Biochemist: Which surface does this nanobody cover on its target, a GST N-terminal domain-containing protein from Pancrustacea?

The target sequence is: MPIDLYQLTGSPPCRAVLLTAAALEVDLNLKKVDLATGEHLKPEFIKMNPQHTIPTLDDGGFYLYESRAIMTYLANQYGKKDSLYPKDPKKRALVDQRLFFDLGTLYKSYSDYYVNYP

The starting nanobody is: DVQLQESGGGSVQAGGSLTLSCTASGLSLRLYLMGWYRQAPGKERELIATILGRHIKSYKDSVQGRFIITRDNTGDNTKSTVTLQMNRLKPEDTAVYYCNTDDLLTGEETWGQGTRVTVSS

This is the structural model for those sequences.
Amino acid sequence: MPIDLYQLTGSPPCRAVLLTAAALEVDLNLKKVDLATGEHLKPEFIKMNPQHTIPTLDDGGFYLYESRAIMTYLANQYGKKDSLYPKDPKKRALVDQRLFFDLGTLYKSYSDYYVNYP
Amino acid sequence: DVQLQESGGGSVQAGGSLTLSCTASGLSLRLYLMGWYRQAPGKERELIATILGRHIKSYKDSVQGRFIITRDNTGDNTKSTVTLQMNRLKPEDTAVYYCNTDDLLTGEETWGQGTRVTVSS
């Protein structure tokens, strides 16, 4: 089953999830959400995410929102390398610290990794 | 800076197929979102398909199941070719099709010159 991500590419939290998925080589089916027409307020969307925010993930009926939660979920569930989200508690804590301090810092770290390693 | 080369447009009768190609040249293109937009006369440019990497894809509902976007990168990721296979074409698919790249880190976009597609009934 494909993993659906409800998103807009211009949104910084959505871009962070996209970069994370690319770095993990996770297959996503992207669903554009038109905020201007209120797609995020429709009952179908609110069933998935009562906060009606993007990004919102649907992994086979498992609904998750908050970009940082989505990023760590994808790393835990589908990551084949733990270098992006280590299992060692101290290393993981440092990644978590970055996630809560600055979302831009996290996705820049992922993009720098992929820019520098073909 | 990213350089784009588009090809593959033309005229076809309804029900036919066309393949559009867009080759992007630049550094580390794996993290660029690439896609196709189209603009019919008198209408706004609309997004029809996107691809990030080789496997993160989206499609506009009206082309889902008829259009297929794929992407192939050179081994060093300095070139990326995105292909849009357009099947079962309809007159309403007539438009100028534009290739686009979006650097997800910086927000910088690059646009192709446009490729005309005409579908006659």

Structural biologist: It covers the target helix running from R15 to A22, the loop and strand from D27 to L30, and T9 nearby, with further contacts between Y107 and V115. Numbering is sequential along each chain, with no antibody scheme. All the structures and outcomes here are computed, not measured.

Biochemist: Consider I56L in the binder's CDR2, where isoleucine rests against target A21 and L30. Does it raise, lower or preserve predicted binding?

Structural biologist: It lowers it, and the mutant has no reliable pose. Leucine is just as hydrophobic but branches differently, so shape may matter in this setting.

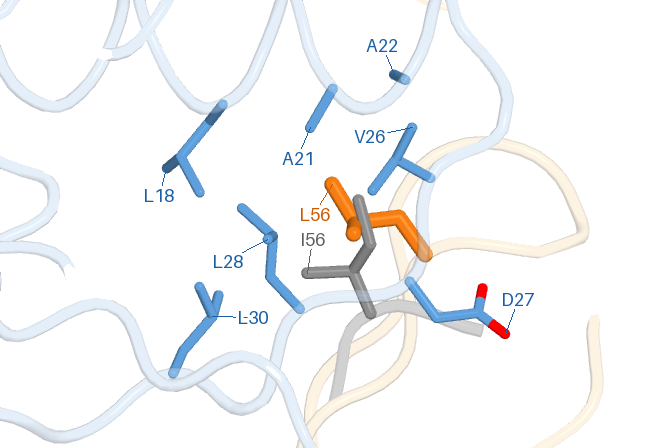
Binder I56L near target A21 and L30, with the old side chain gray, the new one orange and target residues blue. The close-ups each come from a single predicted structure, whose polar contacts are dashed; the text follows the consensus of the predictions, so the two can differ.

Biochemist: Describe the change in predicted affinity from L104S+G107Y in CDR3. Binder L104 packs against target R15, L18 and L19 and makes a backbone hydrogen bond to R15, which binder G107 only grazes.

Structural biologist: Predicted affinity falls, and the placement becomes uncertain. Serine probably covers too little of that hydrophobic patch, though the tyrosine could also contribute.

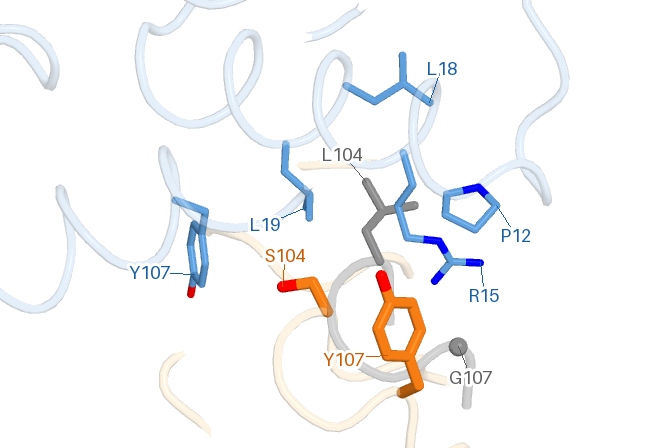
Binder L104S+G107Y beside target R15, L18 and L19.

Biochemist: What's the verdict on L104F, replacing that same helix-facing leucine?

Structural biologist: Unfavourable, with weaker predicted binding and no dependable pose. Hydrophobicity alone seems insufficient, since a broad, flat ring may not fit where leucine does.

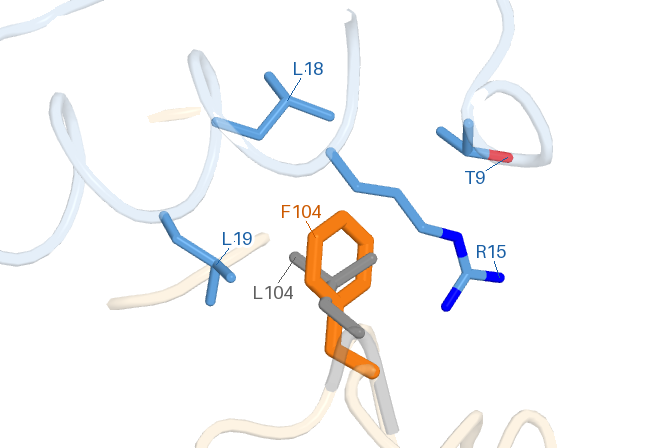
Binder L104F among target T9, R15, L18 and L19.

Biochemist: And what does L104R do to predicted affinity at that spot?

Structural biologist: It reduces it, leaving the contacts unresolved. Arginine would bring a positive charge to a greasy patch beside target R15, plausibly a poor match on both counts.

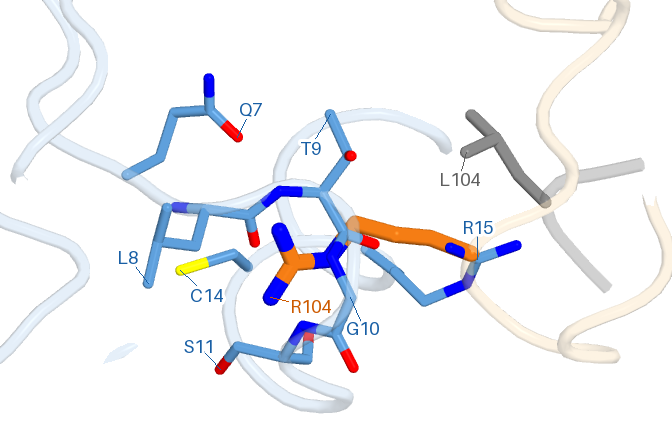
Binder L104R, laid onto the earlier design's pose, near target T9, C14 and R15.

Biochemist: Consider S58R+D102T. Binder S58 in CDR2 touches target L30, and D102 in CDR3 forms a salt bridge with target R15. Which way does the prediction go?

Structural biologist: Toward weaker binding, without a settled pose. Arginine may crowd the strand, and threonine cannot pair charges with R15, but I can't separate the effects.

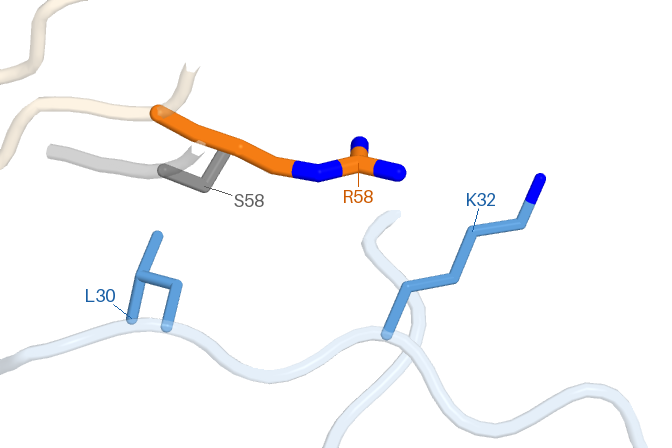
Binder S58R near target L30 and K32.

Biochemist: How does predicted affinity change with H55R+L105R? Binder H55 in CDR2 lies against target D27, and L105 in CDR3 against target Y107 and S111.

Structural biologist: It rises, and this mutant becomes the parent sequence. Binder R55 contacts target E25 and forms a salt bridge with D27, while binder R105 just brushes target R15 and L19. A positive charge plausibly suits that acidic loop, though either substitution could account for the gain.

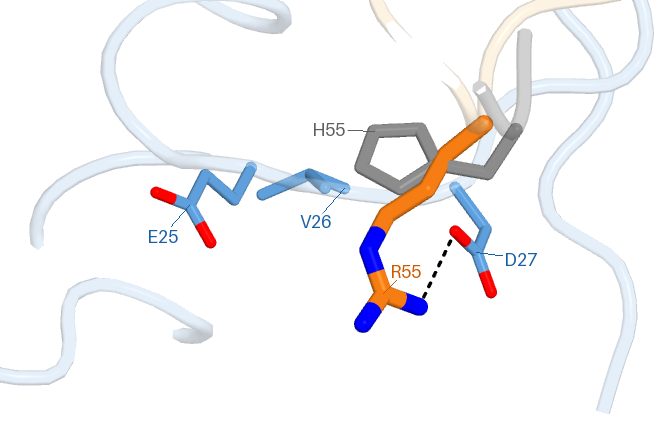
Binder H55R beside target E25, V26 and D27.

Biochemist: What's the verdict on I56L+D102N? Binder I56 now contacts target A21, A22, L28 and L30, and D102 still pairs with target R15.

Structural biologist: Unfavourable: predicted binding weakens and no clear pose emerges. I56L was costly alone in the starting design, so the loss needn't come from removing the aspartate's charge.

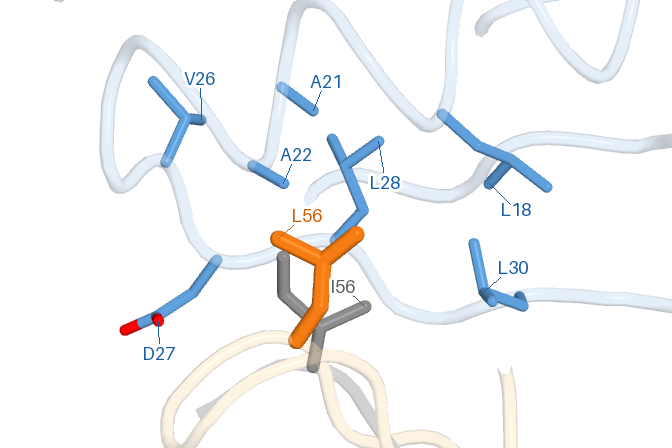
Binder I56L amid target A21, A22, L28 and L30.

Biochemist: What does L31I+I56V+L104H+G107V do? Binder L31 in CDR1 touches target L19, I56 sits between helix and strand, L104 lies on the helix, and G107 skims target R15.

Structural biologist: It sharply reduces predicted affinity, with no trustworthy placement. Shrinking one hydrophobic anchor while making the other polar is a likely cause, but no substitution is isolated.

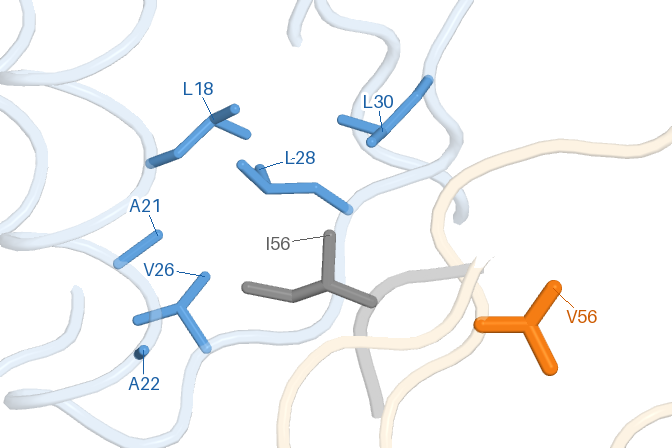
Binder I56V, laid onto the earlier design's pose, near target A21, A22, L28 and L30.

Biochemist: Consider L31E+L33P+I56L+R105K. Binder L31 meets target L19, its CDR1 neighbour L33 meets target T9, I56 bridges helix and strand, and R105 hardly reaches the helix. Is predicted binding raised, lowered or preserved?

Structural biologist: Greatly lowered, and the pose is undetermined. Proline could distort the end of CDR1, adding to the cost already seen for I56L. This says little about the glutamate or lysine individually.

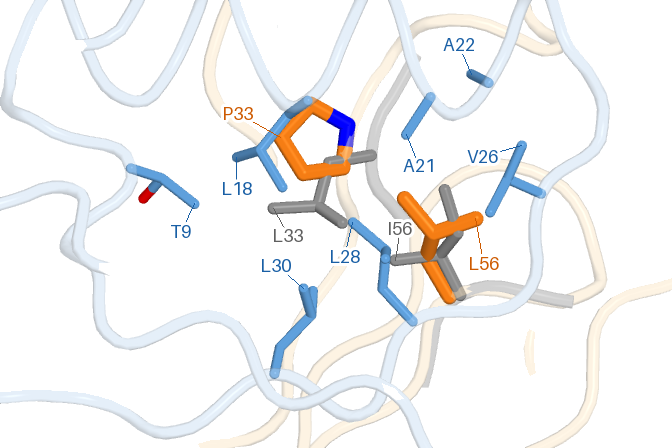
Binder I56L and L33P with target T9, A21, A22 and L30.

Biochemist: Describe the predicted effect of K57P+R105L. Binder K57 in CDR2 makes a backbone-to-backbone hydrogen bond with target L30, while R105 makes only glancing contact with target R15 and L19.

Structural biologist: Predicted affinity falls, with no reliable docking. Proline lacks an amide hydrogen and restricts the backbone, so it may disrupt CDR2's alignment with the strand. Restoring leucine at 105 could matter too.

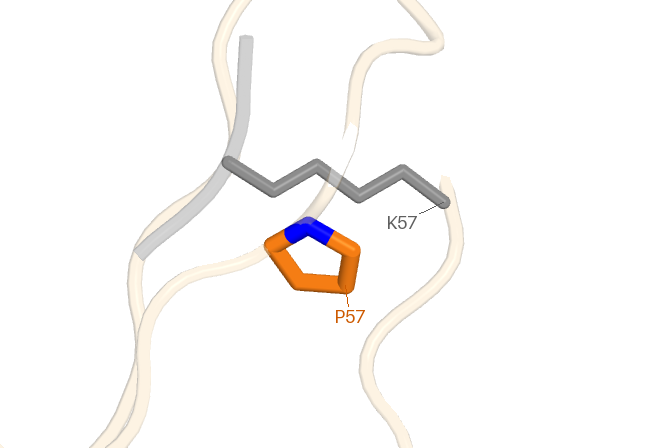
Binder K57P, with no target residue close enough to be drawn.

Biochemist: What's the verdict on R55Y+K57V? Binder R55 touches target E25 and pairs with D27, and K57 has that backbone bond to target L30.

Structural biologist: Neutral. Predicted binding is about unchanged, so the parent sequence stays. Binder Y55 rests on target D27, V57 only grazes target L28 and L30, and L104 loses contact with target L18. A new salt bridge from binder R30 to target E25 may compensate.

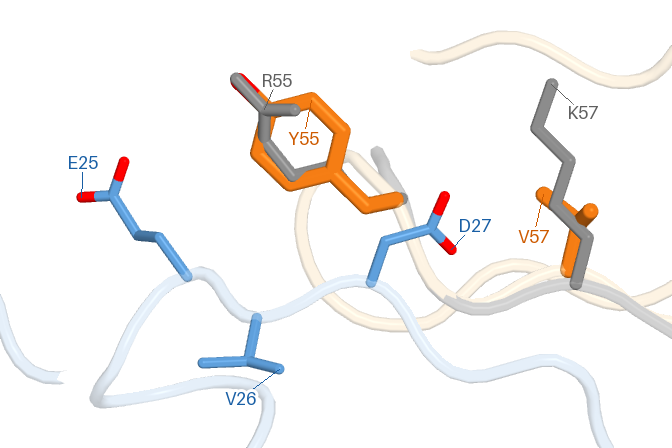
Binder R55Y+K57V with target E25, V26 and D27.

Biochemist: What does S58Y+L104Q do, given that binder S58 touches target L30 and L104 covers target R15, L18 and L19?

Structural biologist: It reduces predicted affinity severely, and the pose is unresolved. Glutamine probably suits the hydrophobic patch poorly, and tyrosine may be too bulky by the strand.

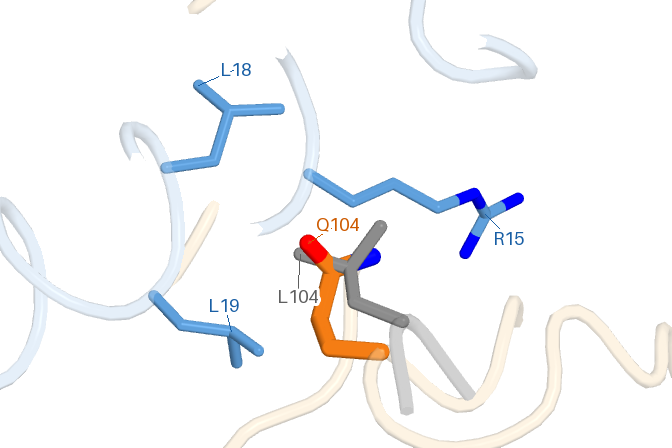
Binder L104Q, laid onto the earlier design's pose, beside target R15, L18 and L19.

Biochemist: Consider R55N alone, replacing the arginine that contacts target E25 and D27. Does predicted binding rise, fall or hold?

Structural biologist: It rises, giving a new parent sequence. Binder N55 only brushes target D27 and L28, but binder R54 takes over the D27 salt bridge, and I56 gains contact with target D27 while losing A22. The loop apparently can get its charge partner from a neighbour, though these contacts don't fully explain the gain.

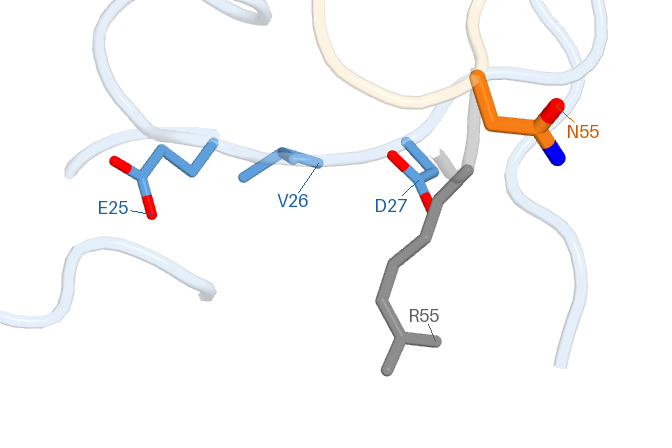
Binder R55N beside target E25, V26 and D27.

Biochemist: Describe the predicted change from L31T+S58G. Binder L31 currently lies against target L19, A22 and A23, and S58 against target L30.

Structural biologist: Predicted affinity rises substantially, and both substitutions are carried forward. Binder T31 keeps only target L19, and G58 scarcely touches target L30. Binder R30 reaches target A22, while N55 settles onto D27 and makes a backbone-to-backbone bond with target L28. Binder R54 loses its salt bridge. Smaller side chains may let the loops seat better, but neither is tested alone.

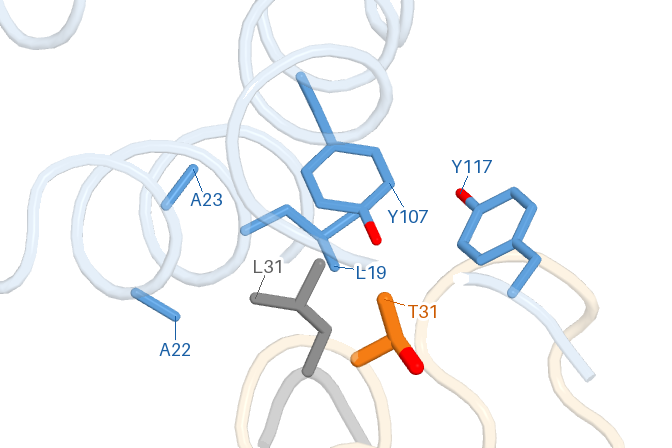
Binder L31T near target L19, A22 and A23.

Biochemist: What's the verdict on D103Q+G107D in CDR3? Binder D103 makes a backbone hydrogen bond to target R15, and G107 is just within its reach.

Structural biologist: Neutral, with predicted binding much the same, so neither is kept. Binder Q103 retains the bond, D107 adds a salt bridge to R15, and binder R30 gains target A23. An exposed charge pair may barely repay the cost of shedding water.

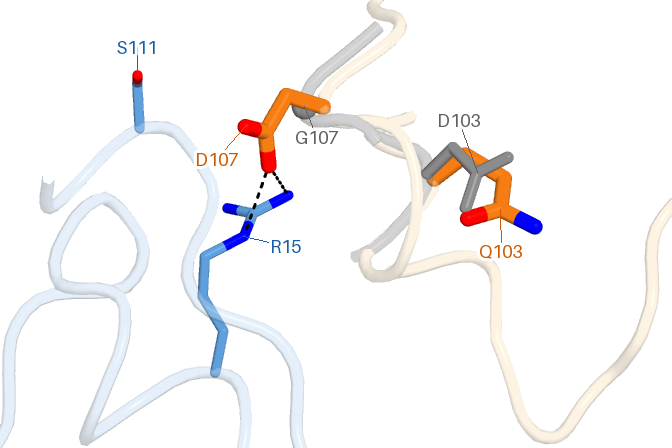
Binder D103Q+G107D near target R15 and S111.

Biochemist: What does T31E+D102E do to predicted affinity? Binder T31 touches target L19, and D102 has the salt bridge to target R15.

Structural biologist: It leaves it about the same, and the parent sequence stands. Binder E31 still contacts L19, while E102 hydrogen-bonds to target T9 instead of pairing with R15. The backbone bonds from binder N55 and D103 also disappear, so none of these polar links seems indispensable here.

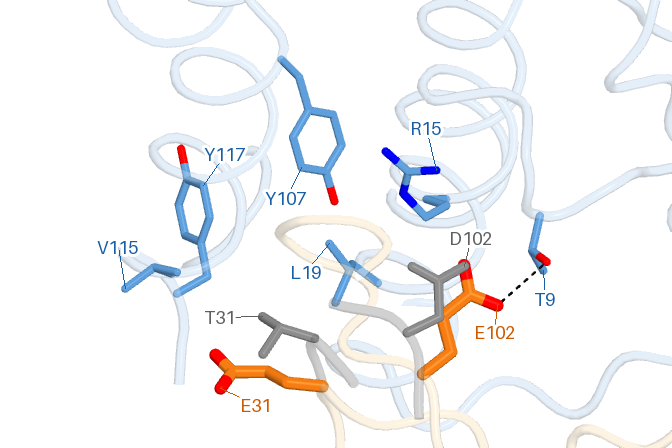
Binder T31E+D102E with target T9, R15 and L19.

Biochemist: Consider L29T+N55D. Binder L29 in CDR1 has no consistent target contact, while N55 lies on target D27 and bonds to the backbone of L28. What happens to predicted binding?

Structural biologist: It drops. Binder T29 still has no steady partner, D55 loses the backbone bond and puts a negative charge beside target D27, and binder R30 leaves target A22. Repulsion is the likeliest reason, although T29 could alter the shape of CDR1.

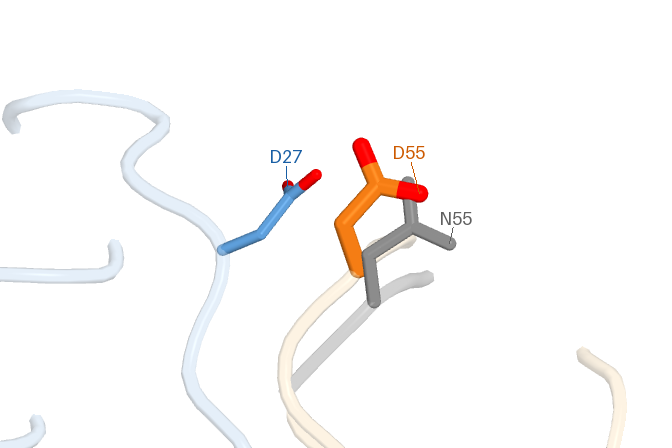
Binder N55D next to target D27.

Biochemist: Describe the predicted change from T31D+G53T+N55R+I56L. Binder T31 touches target L19, G53 in CDR2 has no regular partner, N55 engages target D27 and L28, and I56 contacts target A21, A22, D27, L28 and L30.

Structural biologist: Predicted affinity rises, making this the parent sequence. Binder D31 keeps target L19, T53 grazes A22, and L56 packs against A21, A22 and L28. Binder R55 spans target E25 to D27, with both the salt bridge and the L28 backbone bond. Binder T50 gains target L30, and framework Y37 and L47 reach target K32. Meanwhile binder R30 loses target A22 and E25, and L33 loosens from target T9. The binder seems to shift toward the strand, which might explain why leucine at 56 is now accommodated, but no substitution earns individual credit.

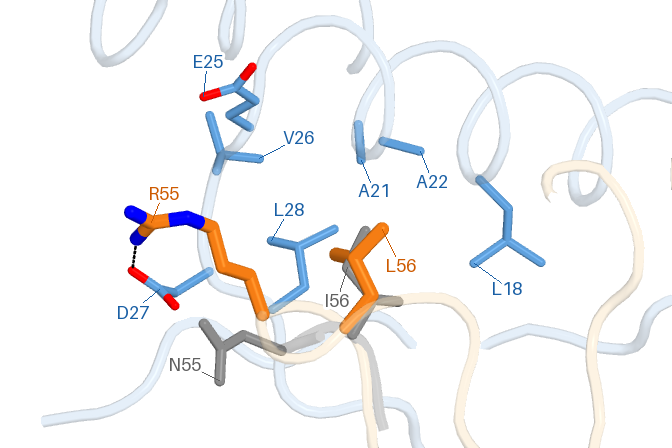
Binder I56L and N55R with target A21, A22, E25, D27 and L28.

Biochemist: What's the verdict on L29Y+L33M+R54G+L56F? Binder L29 and R54 lack steady contacts, L33 skims target T9 and L30, and L56 rests on target A21, A22 and L28.

Structural biologist: Strongly unfavourable, with much weaker predicted binding. Binder Y29 and G54 find no lasting partners, M33 packs against target T9, L18 and L30, and F56 keeps leucine's neighbours. However, binder L52 loses target L18, and R55 loses target E25 and V26. Extra bulk or a more flexible glycine may unseat CDR2.

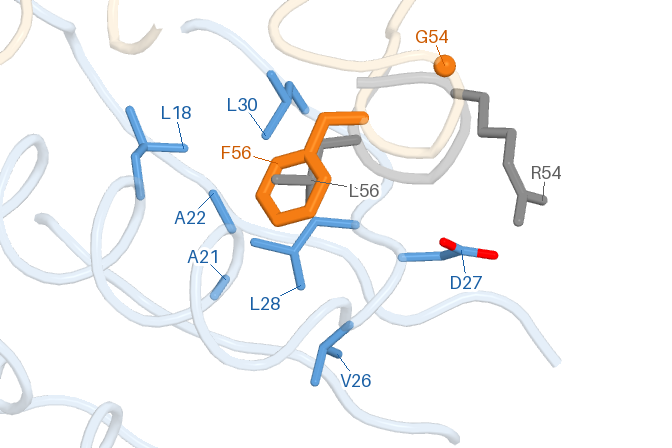
Binder L56F and R54G, with target A21, A22, D27 and L28.

Biochemist: Which design comes out best overall?

Structural biologist: The parent sequence carrying L31D+G53T+H55R+I56L+S58G+L105R relative to the start. It has a confidently modelled interface and far better predicted binding than the starting nanobody.

Its sequence is: DVQLQESGGGSVQAGGSLTLSCTASGLSLRDYLMGWYRQAPGKERELIATILTRRLKGYKDSVQGRFIITRDNTGDNTKSTVTLQMNRLKPEDTAVYYCNTDDLRTGEETWGQGTRVTVSS

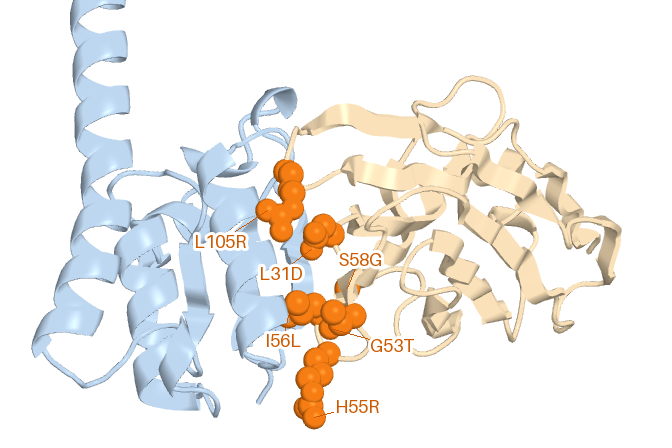
The final complex, with the target pale blue, the binder pale orange and side chains that differ from the start as orange spheres.

Biochemist: So what does this target want from a binder?

Structural biologist: The predictions favour two hydrophobic anchors. Binder L104 covers target T9, R15, L18 and L19, and every mutant replacing it fares worse. Position 56 favours an aliphatic side chain against target A21, A22 and L28, with the choice of isoleucine or leucine depending on its surroundings. Binder L52 adds packing on target L18.

Along the target strand, they favour backbone pairing from binder 55 and 57 to target L28 and L30, supported by binder T50 on L30 and Y37 and L47 on target K32. Position 55 suits arginine or asparagine beside the acidic loop. A small polar or acidic residue serves at binder 31, and glycine at 58. Binder D102 ends up hydrogen-bonded to target T9, and salt bridges to R15 appear optional.

They argue against a negative charge facing target D27 and against polar or aromatic replacements at binder 104. Proline at 33 or 57 and bulky side chains at 56 or 58 also look risky, though those appear only alongside other substitutions.